# Substitutions in an antibody Fv against a UPF0033 domain

The target is a UPF0033 domain-containing protein from Tissierellia: MKTIDARGYSCPEPVLMTRRGIADAADSLTVLCDTEVSKENVSRFLKDAGYTVEAREIEDYFEILAERKG

The starting antibody Fv is: VH: EVQLVQSGAEVKKPGESLKISCKGSGYSYRSLKISWVRQMPGKGLEWMGFIDAYYNSINYAPSFQGQVTISADKSISTAYLQWSSLKASDTAMYYCARRGGRKVYPSFESWGQGTLVTVSS VL: DIQMTQSPSSLSASVGDRVTITCRASQSINSYLAWYQQKPGKAPKLLIYAASNLLSGVPSRFSGSGSGTDFTLTISSLQPEDFATYYCQQGYSRPWTFGQGTKVEIK

Co-folded model of the target and the binder:
């Protein structure tokens, strides 16, 4: 499972990190981010890139789990 | 009741290796996230990087990338800062610190007591 | 990297004085600004997060204001225990950076 840790970054960096992280067509990944805005933007980017996405709120951050469709 | 307890002061010579520790308690295992902060004598604070032991995620400030190694042992809730070959310029106070809760902002609510590292010939 | 510049670098004040310390960021950091107090030989202590929110247990004489690039820490009536060095820190984007510090000394 690939993990992209974007905590400590503000937009647009979490989306850019995620884009770089899926360049090798990873089957699944986890993205970590600090803000609601980053969670929404990363989730939208991953959905548009062909992933199913589940995001959840942990104590002090958001965890986004993504798996490639099909 | 988050507590961060660091290893004791070190006096070393240039070229020697060193590994200092920061043991945390009072938070869940998913929350073992530790930053290291350097303070050179008479100077301000510098964030060096952080580790999240749950995800095995290690992230360095650019100026410290390749200069130190940050690691952790999740089984004993301990983070480490390590040098393979110390320099006199590594003389400093080193703090471990932990971010506060979801107050939205990266701020360090919990700090260890500091580990003074002195490197001299 | 986002540079944080504090002013003044040091100041001398008497008990009871109103003290103002400023912090300027090299780019907008919204309200992602924290203030710390540090006494010699001790770890920094968080006072204010998100520019203006006082941490529980911190005396009400401390206050913070600002957003964007310009921020202020104010101590309304300086007490003997407030003689220390104060640091601002941006949490907007990594690497998280601190101001160079403001030393508050006894006049």
């Amino acid at each position: 499972m690939k993990t992209i840790d974007a905590r400590g970054y503000s937009c647009p960096e979490p989306v850019l990190m995620t884009r770089r992280g899926i360049a090798d067509a990873a089957d699944s990944l986890t993205v970590l981010c600090d803000t609601e805005v980053s969670k929404e933007n990363v989730s939208r980017f991953l959905k548009d890139a062909g992933y199913t996405v589940e995001a959840r709120e942990i104590e002090d951050y958001f965890e986004i789990l993504a798996e490639r469709k099909g | 009741e988050v507590q961060l307890v660091q290893s004791g002061a070190e006096v070393k010579k240039p070229g020697e290796s060193l590994k200092i520790s920061c043991k945390g308690s009072g938070y869940s295992y998913r929350s073992l996230k530790i930053s290291w902060v350097r303070q050179m004598p008479g100077k301000g604070l510098e964030w060096m990087g952080f580790i999240d032991a749950y995800y095995n995620s290690i992230n360095y400030a650019p100026s410290f990338q390749g200069q130190v190694t940050i690691s952790a042992d999740k089984s004993i809730s301990t983070a480490y800062l390590q040098w393979s070959s110390l320099k006199a310029s590594d003389t400093a106070m080193y703090y471990c610190a932990r971010r506060g809760g979801r107050k939205v902002y990266p701020s360090f609510e919990s700090w260890g007591q500091g580990t003074l590292v002195t490197v001299s010939s | 990297d986002i540079q944080m510049t504090q002013s003044p670098s040091s100041l001398s004040a008497s008990v009871g004085d109103r003290v103002t310390i400023t912090c300027r960021a090299s780019q907008s950091i919204n309200s992602y600004l924290a203030w710390y107090q540090q006494k010699p030989g001790k770890a920094p202590k968080l006072l204010i997060y998100a520019a203006s929110n006082l941490l529980s247990g911190v005396p009400s004489r401390f206050s913070g204001s600002g957003s964007g690039t310009d921020f202020t820490l104010t101590i309304s009536s300086l007490q003997p225990e407030d003689f220390a060095t104060y640091y601002c820190q941006q949490g907007y984007s990594r690497p998280w950076t601190f101001g160079q510090g403001t030393k508050v000394e006894i006049k």

The site combines strands and loops. On the target, D5 leads into the R7–C11 loop, and the acidic D34, E57, E59, D60 and E63 accompany the more hydrophobic L32, I58, Y61 and F62. The heavy chain covers the acidic surface and target R7, while light CDR3 meets target R7 through S10.

All structures and binding outcomes here are computed, and none has been checked by experiment. Numbering is sequential along each chain and follows no antibody scheme.

## Heavy Y55I

With heavy Y55I, predicted binding is far weaker than for the starting design. The CDR2 tyrosine rests against target T3, L32, Y61 and E63 and hydrogen-bonds to Y61 and E63. The variant has no reliable bound arrangement, plausibly because isoleucine supplies neither the broad ring nor the hydroxyl.

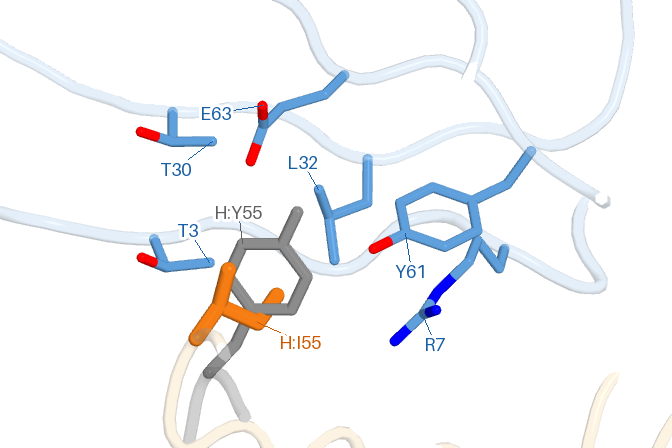
Heavy Y55I, with the old side chain gray, the new one orange, and target residues including T3, L32, Y61 and E63 blue. In every panel, a dashed line is a polar contact in that particular model; a bond that most other predictions lack is treated as absent in the text.

## Light N30S

Light N30S scores about level with the starting design. Neither side chain keeps a contact with the target from this CDR1 position, which probably explains the indifference. Asparagine stays.

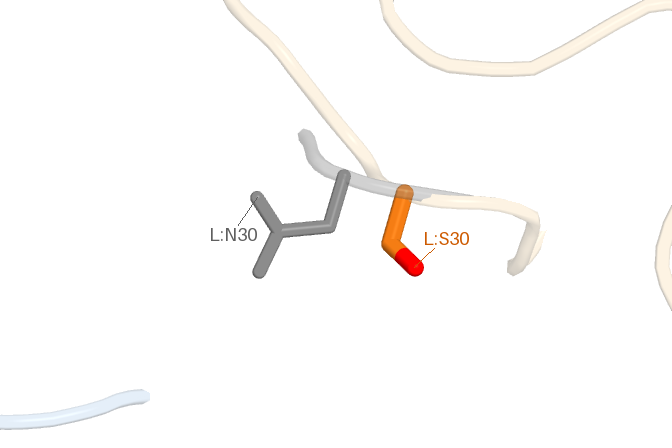
Light N30S, with no target residue near enough to draw.

## Heavy S57K

The calculation strongly disfavors heavy S57K. This CDR2 serine sits against target D5 and hydrogen-bonds to it, whereas the lysine variant cannot be placed with certainty. Lysine complements aspartate in charge, but may be too long for such a close approach.

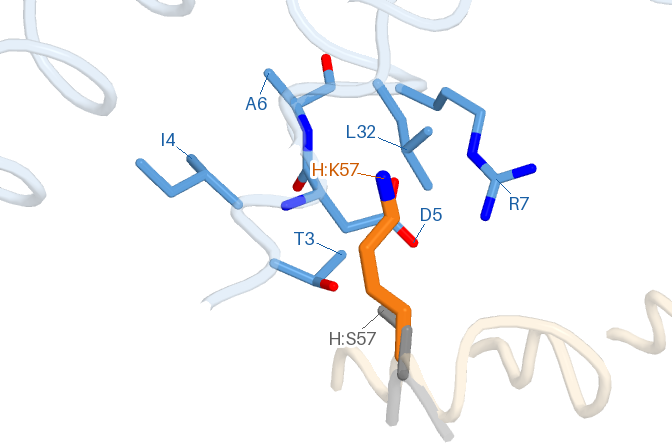
Heavy S57K laid onto the earlier pose, near target T3, D5 and R7.

## Heavy S28R

Heavy S28R scores above the starting design and is carried forward. The contacts do not explain why: serine only grazes target E59 from CDR1, and arginine has no persistent partner. Longer-range attraction to the acidic surface is one possibility.

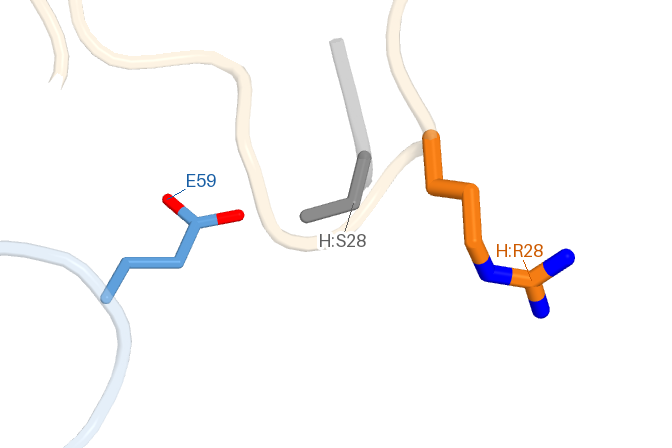
Heavy S28R beside target E59.

## Light R94L

Light R94L scores far below the best design so far. The CDR3 arginine lies against target G8 and Y9, hydrogen-bonds to Y9 and the R7 backbone, and pairs its own backbone with that of G8. Leucine yields no dependable pose, suggesting that this design needs the polar side chain to hold the loop.

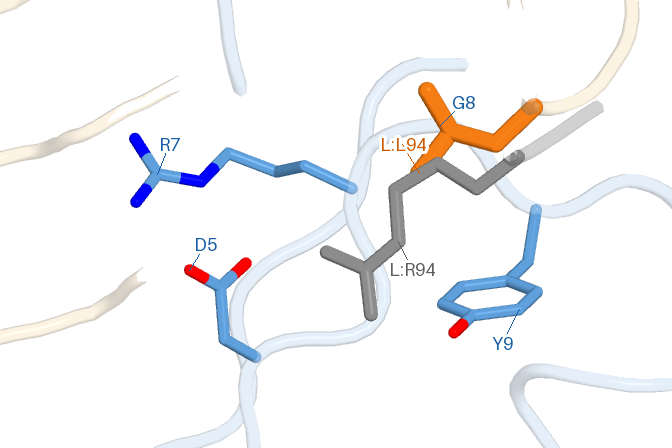
Light R94L with target D5, R7, G8 and Y9.

## Heavy Y55D

Heavy Y55D is computed to be highly unfavorable. No convincing complex emerges once the tyrosine's packing and its hydrogen bonds to target Y61 and E63 are removed. Aspartate is probably too small to cover target L32 and Y61, and would bring negative charge toward E63.

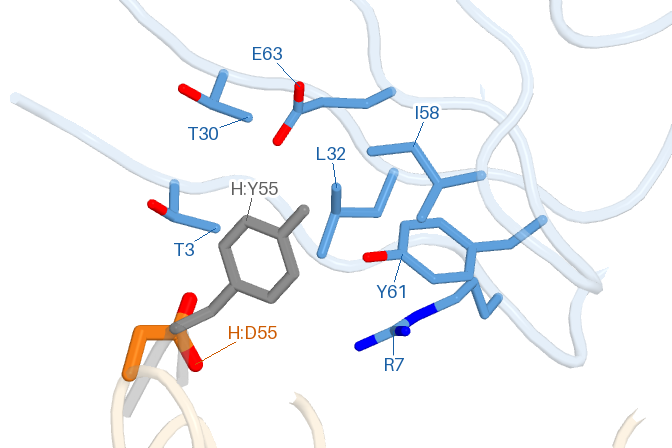
Heavy Y55D laid onto the earlier pose, near target T3, L32, Y61 and E63.

## Heavy P106R/light R94L

Predicted binding is stronger with heavy P106R/light R94L, and both substitutions are kept. In heavy CDR3, proline scarcely reaches target D34; arginine forms a salt bridge with it, leans on G8 and hydrogen-bonds to the Y9 backbone. Light L94 retains the packing on target G8 and Y9 and the backbone bond to G8, while heavy N59 gains a hydrogen bond to target Y9.

Since light R94L alone is strongly disfavored, heavy P106R accounts for the reversal, perhaps by taking over the polar grip on this loop. Whether leucine adds anything itself is unresolved.

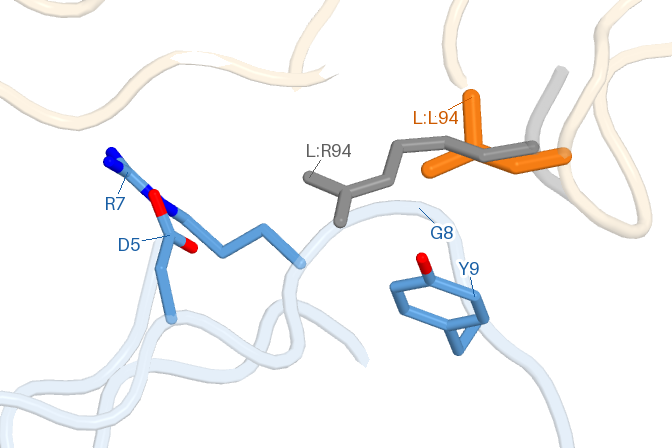
Light R94L in the paired variant, with target D5, R7, G8 and Y9.

## Heavy Y55H/N59F/G100R

Heavy Y55H/N59F/G100R scores far below the best design so far. Histidine preserves the hydrogen bonds to target Y61 and E63 but no longer covers T3. Phenylalanine gives up the hydrogen bond to target Y9, and the new arginine merely brushes E59, as glycine did D60. The salt bridge from heavy K33 to target E59 also disappears. Any of these losses could matter, and the substitutions cannot be judged separately.

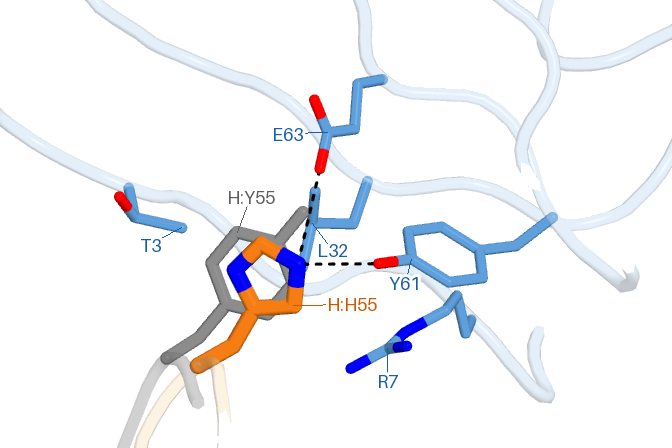
Heavy Y55H with target T3, R7, L32, Y61 and E63.

## Heavy R102K

Heavy R102K is disfavored by the calculation. Lysine keeps this CDR3 position's salt bridge to target E57 and its packing on D60 and F62, but loses the D34 contact and the backbone bond to D60. Heavy K33 and K103 also release target E59. Conserving the charge apparently does not guarantee the same fit.

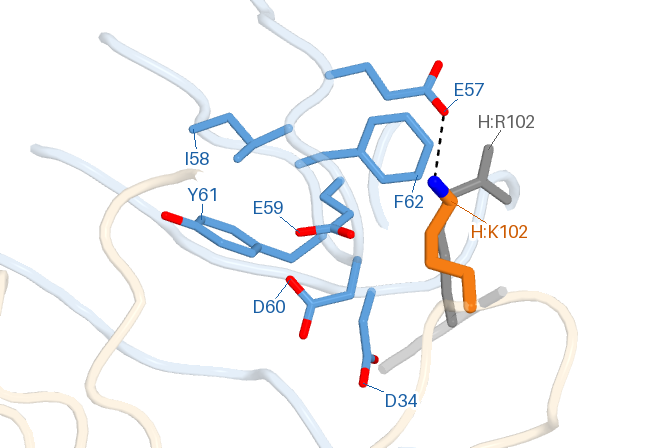
Heavy R102K among target D34, E57, D60 and F62.

## Heavy R28E/R102N with light Y32F

Predicted binding weakens when heavy R28E/R102N is combined with light Y32F. The clearest change is at heavy 102, where the short, neutral asparagine loses the salt bridge to target E57 and only skims D60. Heavy 28 still lacks a lasting contact, and light 32 stays at the fringe of target T35. Reduced positive charge near an acidic site is a plausible cause, though no substitution is isolated.

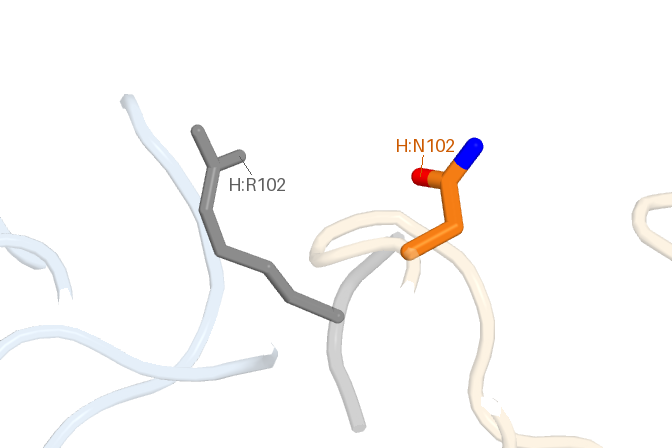
Heavy R102N, with the old binder laid onto the new pose and no target residue near enough to draw.

## Heavy R28S/R102K

The calculation strongly disfavors heavy R28S/R102K. Lysine again keeps its bridge to target E57 while losing D34 and the D60 backbone bond, and serine makes only glancing contact with E59. The drop is larger than for heavy R102K alone, which again suggests that heavy R28 helps even without a fixed partner.

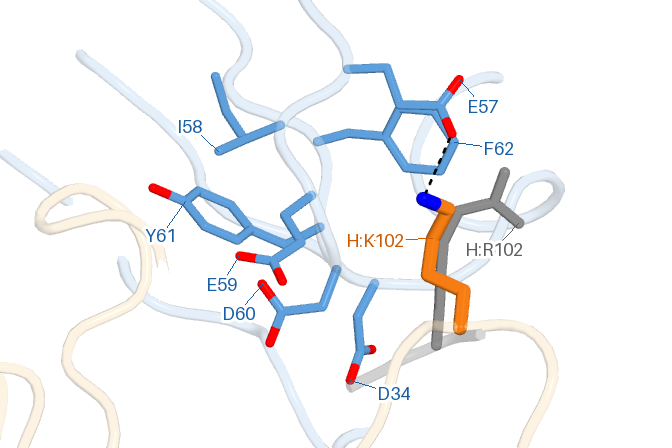
Heavy R102K with target D34 and E57 through F62.

## Heavy R102K/light S93N

Heavy R102K/light S93N leaves predicted binding about unchanged and is not adopted. In light CDR3, serine hardly engages target G8 through S10, whereas asparagine lies against Y9 and hydrogen-bonds to the S10 backbone. The lysine keeps target E57 and bonds to the E59 backbone, and heavy R106 gains a hydrogen bond to target S10. The asparagine thus seems to offset the cost of the lysine.

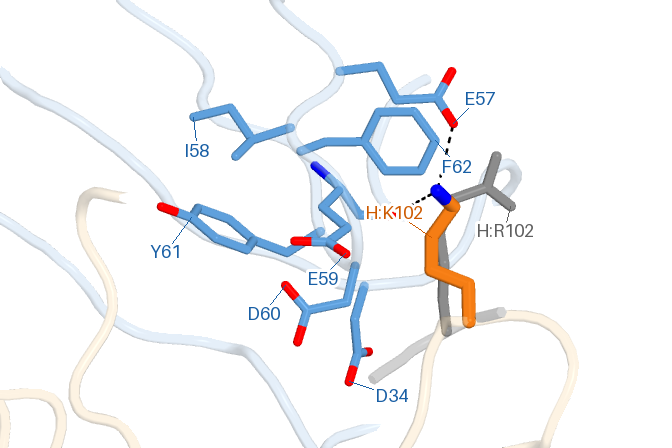
Heavy R102K near target E57, E59, D60 and F62.

## Heavy R99W/R102K with light S93N

Heavy R99W/R102K with light S93N is computed to be favorable and becomes the best design so far. Heavy R99, in CDR3, holds its positive charge close to target R7; tryptophan keeps that packing without the like charge. Heavy K102 now contacts target D34, E57, D60, Y61 and F62, retaining the E57 salt bridge and the D60 backbone bond. Light N93 again bonds to the target S10 backbone.

Only heavy R99W distinguishes this variant from the previous one, so it supplies the gain in this setting, probably by relieving repulsion and perhaps by seating the loop better.

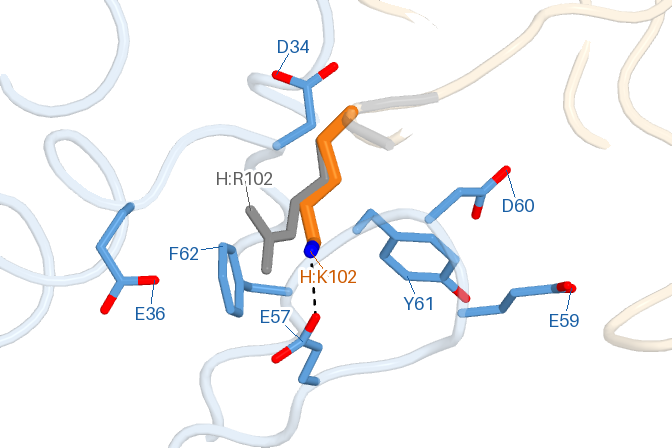
Heavy R102K with target D34, E57, D60, Y61 and F62.

## Light W96F

Light W96F is favored by the calculation and carried forward. Either ring sits against target G8 from light CDR3, so the local contact offers no explanation. The gains appear in heavy CDR1, where heavy R28 now rests on target E59, heavy S31 hydrogen-bonds to the same residue, and heavy R30 makes a backbone hydrogen bond to target Y61. The smaller ring may let the Fv settle differently.

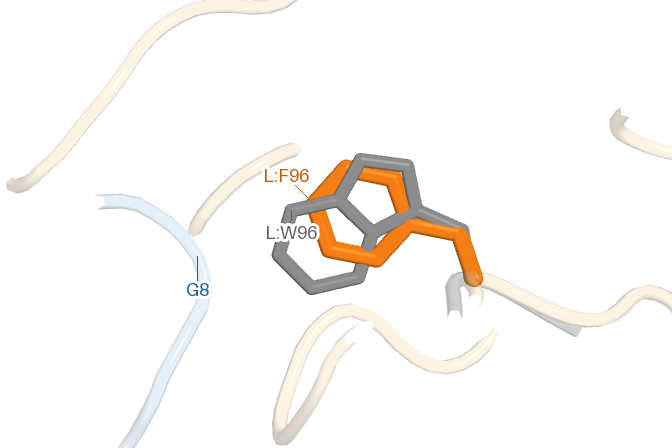
Light W96F beside target G8.

## Heavy D52F/G101P/R106P

With heavy D52F/G101P/R106P, predicted binding is far weaker, and no trustworthy pose remains. Heavy D52F removes the salt bridge to target R7, and heavy R106P removes the bridge to target D34 and the hydrogen bonds to Y9 and S10. Proline at heavy 101 may also disturb the glycine's backbone bond to target D60. Their individual costs are unknown.

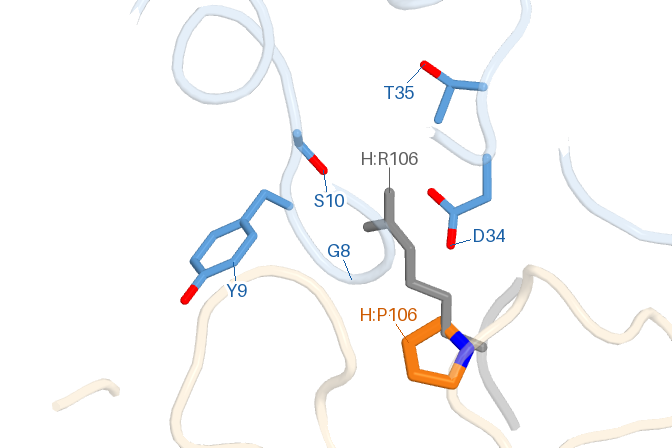
Heavy R106P laid onto the earlier pose, near target G8, Y9, S10 and D34.

## The resulting design

The overall best carries heavy S28R/R99W/R102K/P106R and light S93N/R94L/W96F. Its modelled interface is well defined, and its predicted binding is far stronger than at the start.

Its sequence is: VH: EVQLVQSGAEVKKPGESLKISCKGSGYRYRSLKISWVRQMPGKGLEWMGFIDAYYNSINYAPSFQGQVTISADKSISTAYLQWSSLKASDTAMYYCARWGGKKVYRSFESWGQGTLVTVSS VL: DIQMTQSPSSLSASVGDRVTITCRASQSINSYLAWYQQKPGKAPKLLIYAASNLLSGVPSRFSGSGSGTDFTLTISSLQPEDFATYYCQQGYNLPFTFGQGTKVEIK

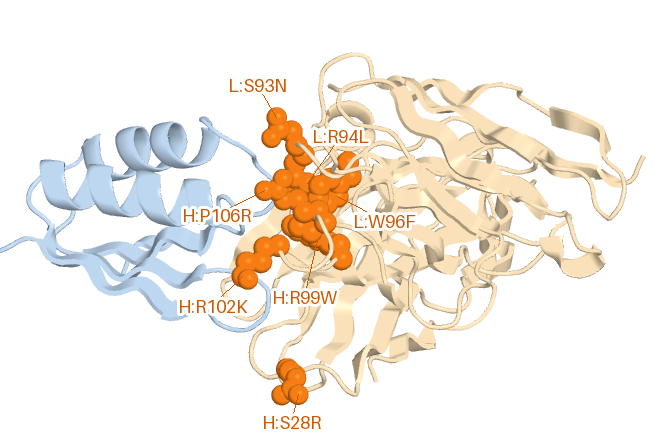
The final complex, with the target pale blue, the binder pale orange and the side chains that differ from the start as orange spheres.

## What this target wants

The predictions favor long, positive side chains facing the target's acids: heavy R106 at D34, heavy R102 or K102 at E57, and heavy R28 near E59. Heavy R30 and K33 add salt bridges to target E63 and D60, though neither is varied. Target R7 is the local exception, paired with acidic heavy D52 and better served by tryptophan than arginine at heavy 99.

Along target G8 through S10, the favored pattern is close packing with hydrogen bonds to the backbone, supplied by heavy R106 and light Y92, N93, L94 and F96. In heavy CDR2, the calculation prefers tyrosine at 55, over target T3, L32 and Y61, and a small, polar serine at 57, beside target D5.

The predictions argue against isoleucine or aspartate at heavy 55, lysine at heavy 57, and giving up the arginine at heavy 28. They also warn against using light R94L or heavy R102K alone: the leucine is favored only alongside heavy R106, and the lysine only alongside heavy W99 and light N93.